The target is a DNA-directed DNA polymerase from Candidatus Lokiarchaeota archaeon, possibly a single domain of it.

Target sequence: MTAKKSNTPNFIKKTFGQLTEILRDITNNEEFDKSRQKIIDIIRKDQNAIGKKDGFTKDDYVISLELQRPLDKYIKTTPQHVKAARIMQNVTKKELQKGDIVSFVKTRDSVGVKPVELAKLEDIDGKAYRNLLKNAVEQLLDALGISYEEIRGIKKMDSFF

Starting nanobody: QVQLVESGGGLVQAGGSLRLSCGASGTTEIFIYMGWYRQASGKQRELVASIFKSGRTQYADSVKGRFTISRDNAKNTVYLQMNSLKPEDTAVYYCKALQIREGILEIYWGQGTQVTVSS

Structure prediction before any mutation:
Amino acid sequence: MTAKKSNTPNFIKKTFGQLTEILRDITNNEEFDKSRQKIIDIIRKDQNAIGKKDGFTKDDYVISLELQRPLDKYIKTTPQHVKAARIMQNVTKKELQKGDIVSFVKTRDSVGVKPVELAKLEDIDGKAYRNLLKNAVEQLLDALGISYEEIRGIKKMDSFF
Amino acid sequence: QVQLVESGGGLVQAGGSLRLSCGASGTTEIFIYMGWYRQASGKQRELVASIFKSGRTQYADSVKGRFTISRDNAKNTVYLQMNSLKPEDTAVYYCKALQIREGILEIYWGQGTQVTVSS
């Protein structure tokens, strides 16, 4: 999966920036083992912040994508950024064109998206963003030998005896 | 843009050896992770061996002691030396690479190379 095609919110981009620094500096197995827990902690912090009042800001949830064609050329399926663009165009009456950047958030309502200009923090679909986080990190975690259950802390269930 | 190309597959008798190579084109960046995966007919793709830029390696239990992964960071190439091959090793072998660029995880797969081990 290339980053250019994914719906990547800002908080995930920031997280991968931190992971890049950690992974760049590892030169041996001992440093790798120490960094494993740092990586878990960083991703767990994201997981715990989603949906909380004092967690992420609205801007952290923003996804920004470029329109690849005029809005009227999206006929069969409507990508989420196109839905947000149509909402914004309807409210502002300003035409959006190919090449324009659409910044939006995922929302709990039936529409599922809002332009960032029209969204409130309480609109955020926390479940959708938890899924985006899981999907974004899953391949890296598999490579590192880290299960996503370790991020969520589920393994404590096995130790209740 | 970025492409991974596997080579070195083929037909070999049980007990024999093969060396797979995977080279990258379309980038000068050294991948943080490269790995070999395999998929036998009707089965799910599985990890065979992986290696980080640091040199840390991982191996599937079924290949430990028989397969050796290595990489050449200057050439951005990963190798899999496969010794003591068994018919169970028959599969399409895929190269995988990971990189983080501009805060985004990039995942690349090769097209695969067939390895067939005859009894």

All structures and binding outcomes here were predicted by computation, and none was measured.

The first variant, Glu106→Tyr/Ile107→Met in the nanobody's CDR3 (numbered sequentially along the chain), was predicted to weaken binding. In the parent sequence, Glu106 only grazed the target, while Ile107 rested on target Gln139 and shared a backbone hydrogen bond with target Met1. The variant could not be placed reliably, leaving the cause unclear.

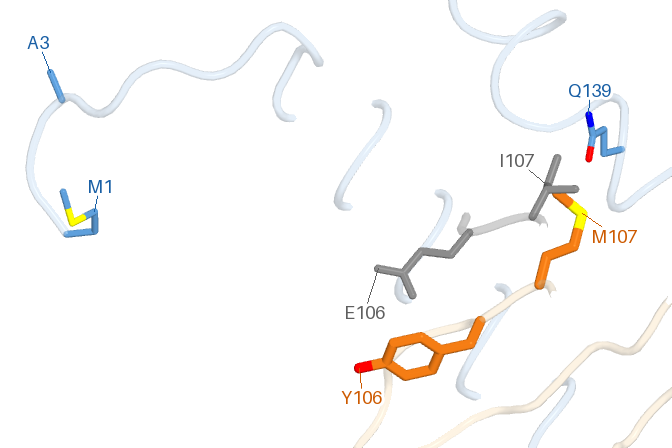
Glu106→Tyr/Ile107→Met, with old side chains in gray, new ones in orange, and target Met1, Ala3 and Gln139 in blue. These views use one predicted model apiece and draw its polar contacts as dashes; only those that persist from model to model count as bonds in the text.

Arg56→Tyr/Leu105→Tyr underperformed in silico. Arg56 in CDR2 had formed a salt bridge with target Asp33, and Leu105 in CDR3 had sat against the target's helical Phe16 and Leu140. No trustworthy pose emerged, but tyrosine lacks arginine's charge and may have been too bulky for leucine's place.

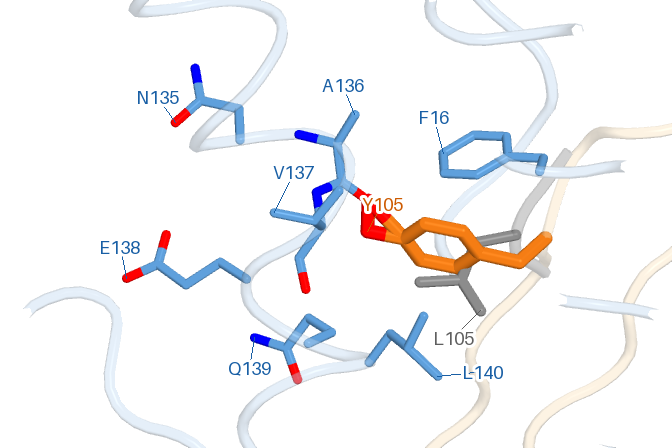
Leu105→Tyr near target Phe16, Ala136, Gln139 and Leu140.

Lys53→Leu/Ser54→Asp in CDR2 was predicted to be deleterious. Lys53 had only brushed target Arg24, whereas Ser54 lay against Ile26 and Thr27 in a target loop. The new pose was uncertain, though a carboxylate may have been costly beside that isoleucine.

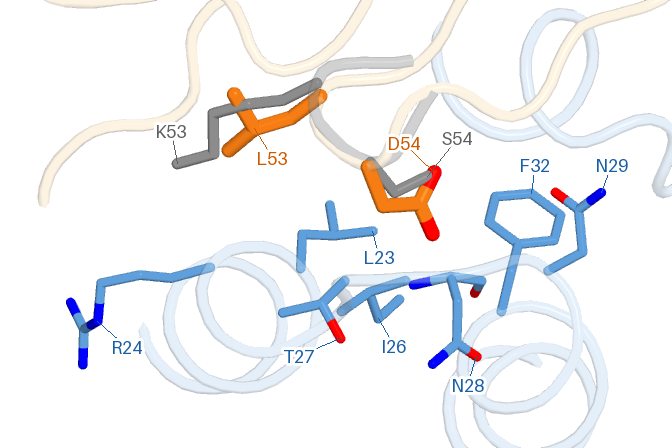
Lys53→Leu/Ser54→Asp laid onto the parent pose, near target Arg24, Ile26 and Thr27.

Phe52→Ser/Glu106→Met was expected to reduce affinity. The CDR2 phenylalanine had nestled among target Phe32, Ala143 and Leu144. A small, polar serine probably covered this hydrophobic patch poorly, although no dependable pose showed it and the peripheral Glu106 changed too.

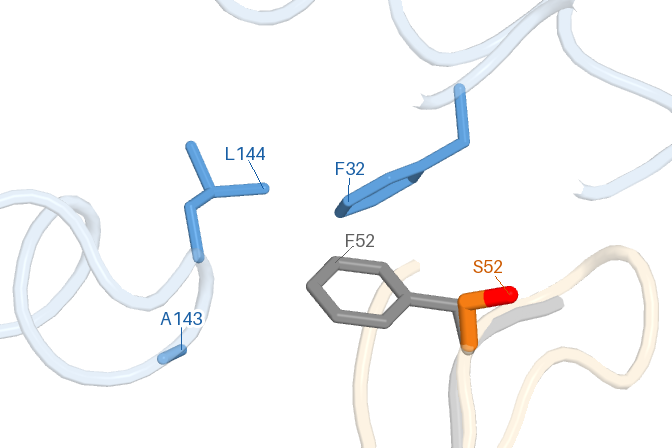
Phe52→Ser laid onto the parent pose, beside target Phe32, Ala143 and Leu144.

Gln58→Ile/Gly103→His/Leu105→Ser was predicted to weaken binding, and its placement was unresolved. Binder Gln58 and Gly103 had scarcely reached the target, so losing leucine's nonpolar contact with target Phe16 and Leu140 was one plausible cause.

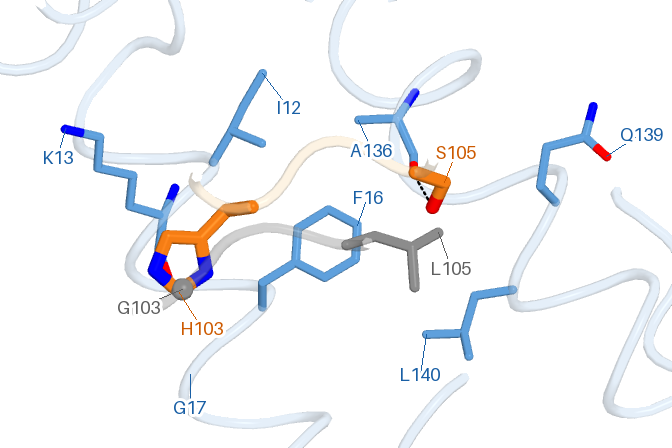
Gly103→His/Leu105→Ser near target Ile12, Lys13, Phe16 and Leu140.

Leu98→Pro/Ile107→Lys in CDR3 was predicted to be neutral, and the parent sequence was kept. Pro98 gave up leucine's contact with target Leu140, while Lys107 still met target Gln139 but lost the backbone bond to Met1. As the pose shifted, binder Lys96 lost its hydrogen bond to Gln139, and Leu105 left Leu140. Perhaps in compensation, binder Tyr33 reached Leu140, and binder Tyr37 and Ser50 hydrogen-bonded to target Asp142 and the Ala143 backbone, respectively.

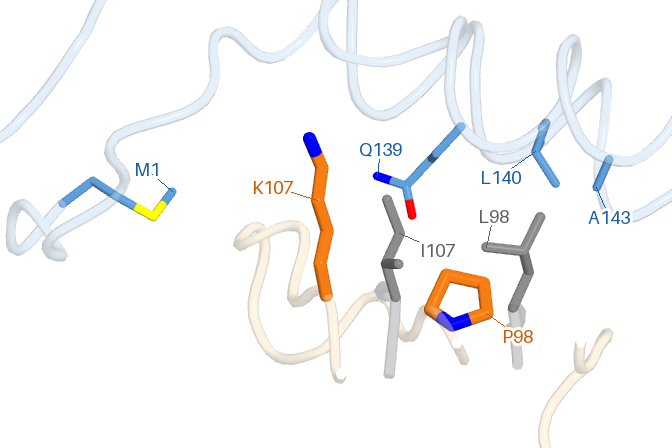
Leu98→Pro/Ile107→Lys with target Met1, Gln139, Leu140 and Ala143.

Lys53→Tyr/Ile107→Ala underperformed in silico and yielded no reliable complex. Alanine offers less surface than isoleucine to lay against target Gln139, but the new ring at binder position 53, near target Arg24, could also have mattered.

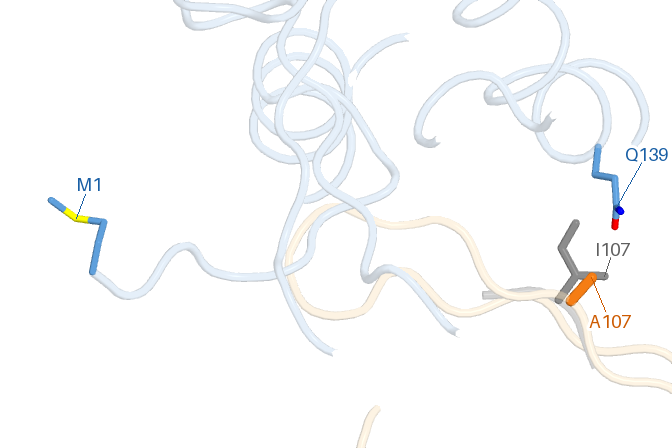
Ile107→Ala beside target Met1 and Gln139.

Ile32→Tyr/Ile100→Ala was predicted to be strongly deleterious. Ile100 in CDR3 had leaned on target Phe16, Leu19 and Thr20, while Ile32 in CDR1 just reached target Leu23. The new geometry was uncertain, but alanine may have left a hydrophobic gap while tyrosine crowded its surroundings.

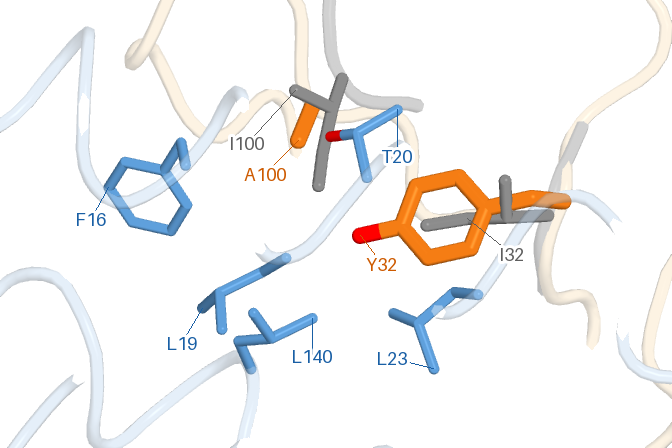
Ile32→Tyr/Ile100→Ala near target Phe16, Leu19, Thr20 and Leu23.

Lower affinity was expected for Lys53→Trp/Gln58→Leu/Leu105→Asn, which found no convincing pose. The first two positions had made only glancing contact. Asparagine is close to leucine in size, so its polar amide may have been the liability against target Phe16 and Leu140.

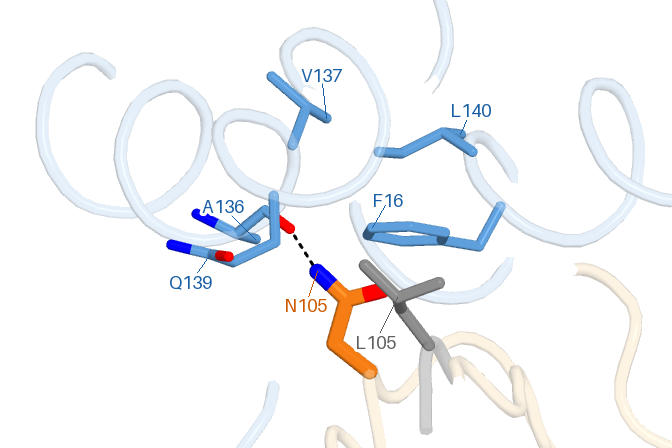
Leu105→Asn among target Phe16, Ala136, Gln139 and Leu140.

Phe52→Val/Lys53→Gln/Leu105→Trp was predicted to weaken binding sharply. Valine may have fallen short of target Phe32 and Leu144, and tryptophan may have overfilled the space by target Phe16 and Leu140. With simultaneous replacements and no credible pose, neither could be singled out.

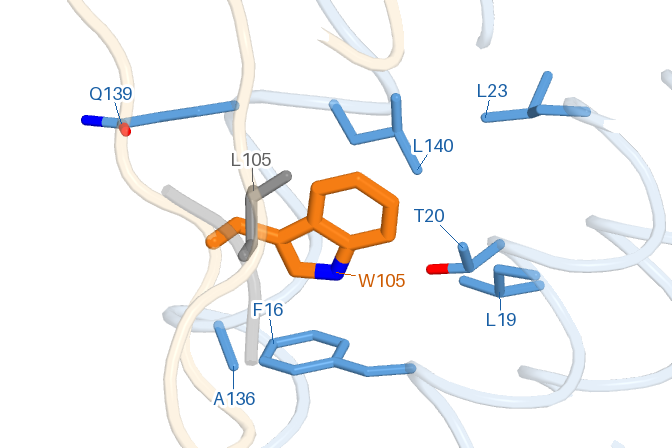
Leu105→Trp with target Phe16, Leu19, Leu23 and Leu140.

Arg56→Lys/Leu105→Val underperformed in silico, and its contacts could not be assigned. Both replacements preserve chemical character, which suggested that shape mattered too. Lysine lacks the flat guanidinium that had paired with target Asp33, and valine has less reach toward target Phe16 and Leu140.

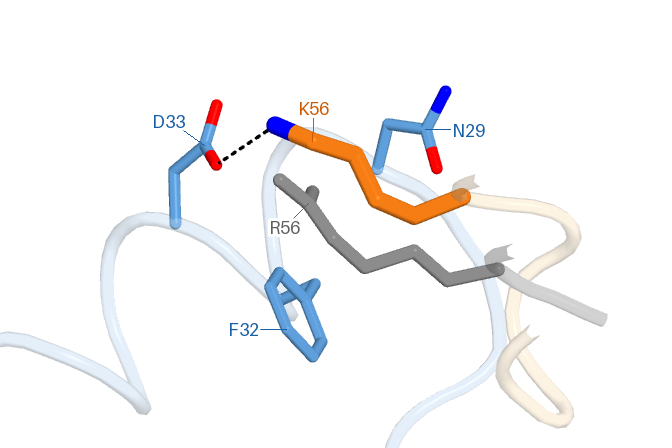
Arg56→Lys beside target Asn29, Phe32 and Asp33.

Ile32→Leu/Ser54→Ile was predicted to be beneficial and became the parent sequence. Leu32 settled against target Leu23, which isoleucine had only skimmed. Ile54 retained serine's contacts with target Ile26 and Thr27 and extended to Asn28 and Phe32. Fuller nonpolar packing at either site, or both, probably explained the gain.

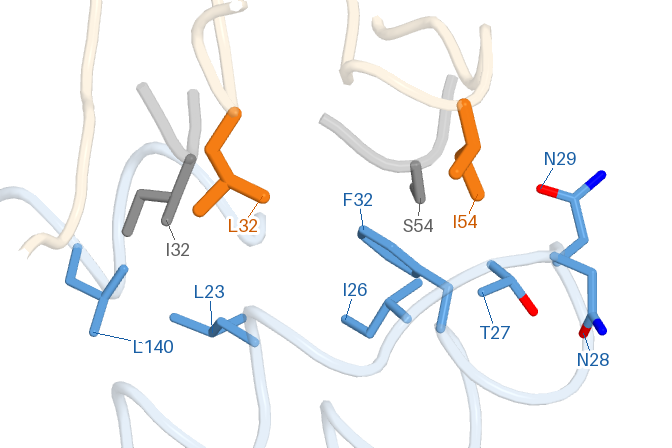
Ile32→Leu/Ser54→Ile with target Leu23, Ile26, Thr27, Asn28 and Phe32.

Against this parent sequence, Tyr33→Phe/Arg56→Thr/Gly103→Glu was expected to reduce affinity and was dropped. Phe33 in CDR1 kept tyrosine's contact with target Ala143, and Glu103 remained marginal. Thr56 still touched target Phe32 and hydrogen-bonded to Asn29, but the salt bridge to Asp33 disappeared, a likely cost. Binder Ile104 also parted from target Lys4.

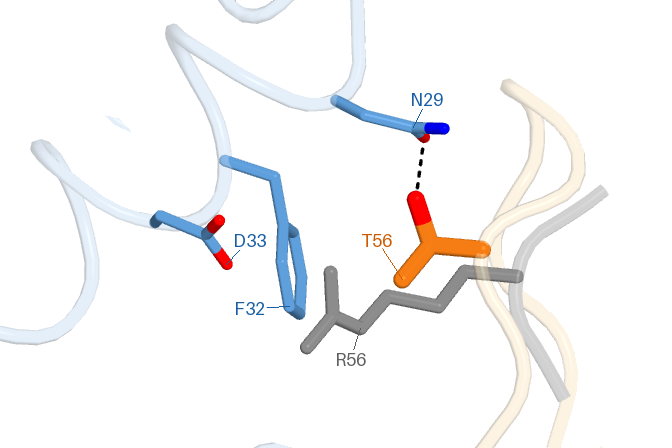
Arg56→Thr beside target Asn29, Phe32 and Asp33.

Phe52→Leu/Ile100→Thr outperformed the parent sequence in silico and was carried forward. Leu52 maintained contact with target Phe32 and Leu144, suggesting that a ring was unnecessary. Thr100 stayed on target Thr20 and traded Leu23 for Leu140. Elsewhere, binder Arg56 gained a hydrogen bond to target Asn29, which may have helped, while Ile104 lost target Lys4 here too.

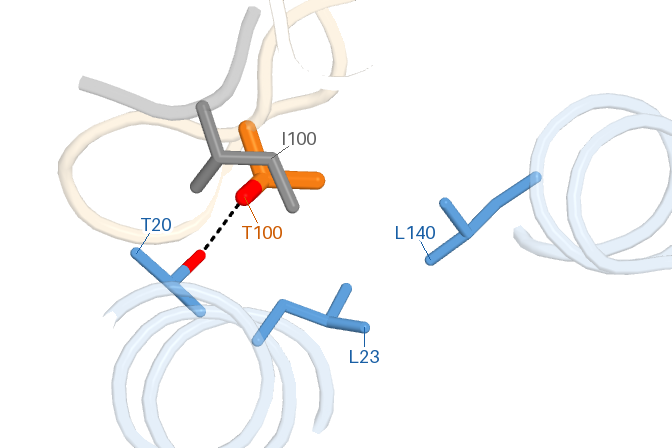
Ile100→Thr near target Thr20, Leu23 and Leu140.

Lys53→Asp/Gln58→Asn/Thr100→Ile was predicted to strengthen binding greatly and became the parent sequence. In a shifted pose, the restored Ile100 kept target Leu140 and exchanged Thr20 for Phe16, while binder Ile104 met target Lys13. Neither Asp53 nor Asn58 made steady contact, so lysine's brush with target Arg24 and glutamine's hydrogen bond to the target Ala143 backbone were gone. Isoleucine plausibly suited its hydrophobic neighbors, but the contacts did not fully explain so large a gain.

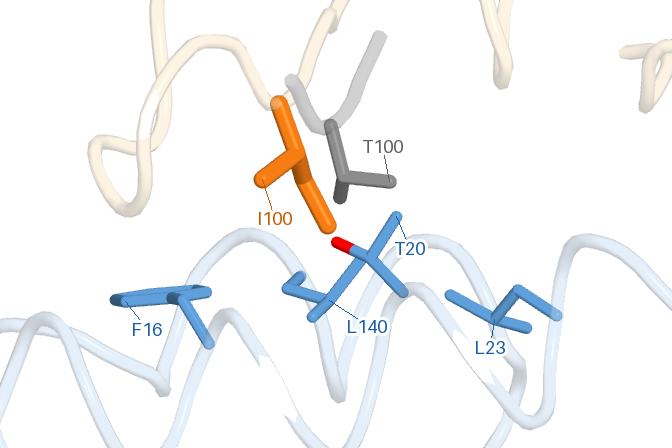
Thr100→Ile near target Phe16, Thr20, Leu23 and Leu140.

That variant was the best overall and far outperformed the start in silico, differing from it by Ile32→Leu/Phe52→Leu/Lys53→Asp/Ser54→Ile/Gln58→Asn.

Final nanobody: QVQLVESGGGLVQAGGSLRLSCGASGTTEIFLYMGWYRQASGKQRELVASILDIGRTNYADSVKGRFTISRDNAKNTVYLQMNSLKPEDTAVYYCKALQIREGILEIYWGQGTQVTVSS

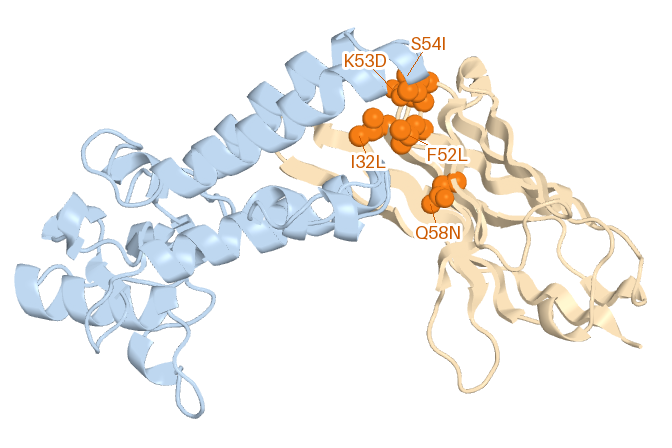
The whole final complex, with the target in pale blue, the binder in pale orange and side chains that differ from the start as orange spheres.

For this target, the predictions favored well-fitted aliphatic side chains on two patches. In CDR3, Ile100 and Leu105 covered target Phe16 and Leu140, although threonine at 100 was also tolerated. In CDR2, Leu52 met target Leu144, and Ile54 spanned the target's Ile26 to Asn28 loop and Phe32. Binder Tyr33 and Ile107 added packing on target Ala143 and Gln139, respectively. The polar anchors were binder Arg56, paired with target Asp33 and Asn29, and binder Lys96, hydrogen-bonded to Gln139.

The predictions disfavored variants that replaced Leu105 or Arg56, even conservatively, shrank position 52 to serine or valine, cut position 100 to alanine, or put aspartate at 54. Because replacements always came in groups, these preferences remain inferences, but they point to medium-sized hydrophobic side chains on both patches, with an arginine facing target Asp33.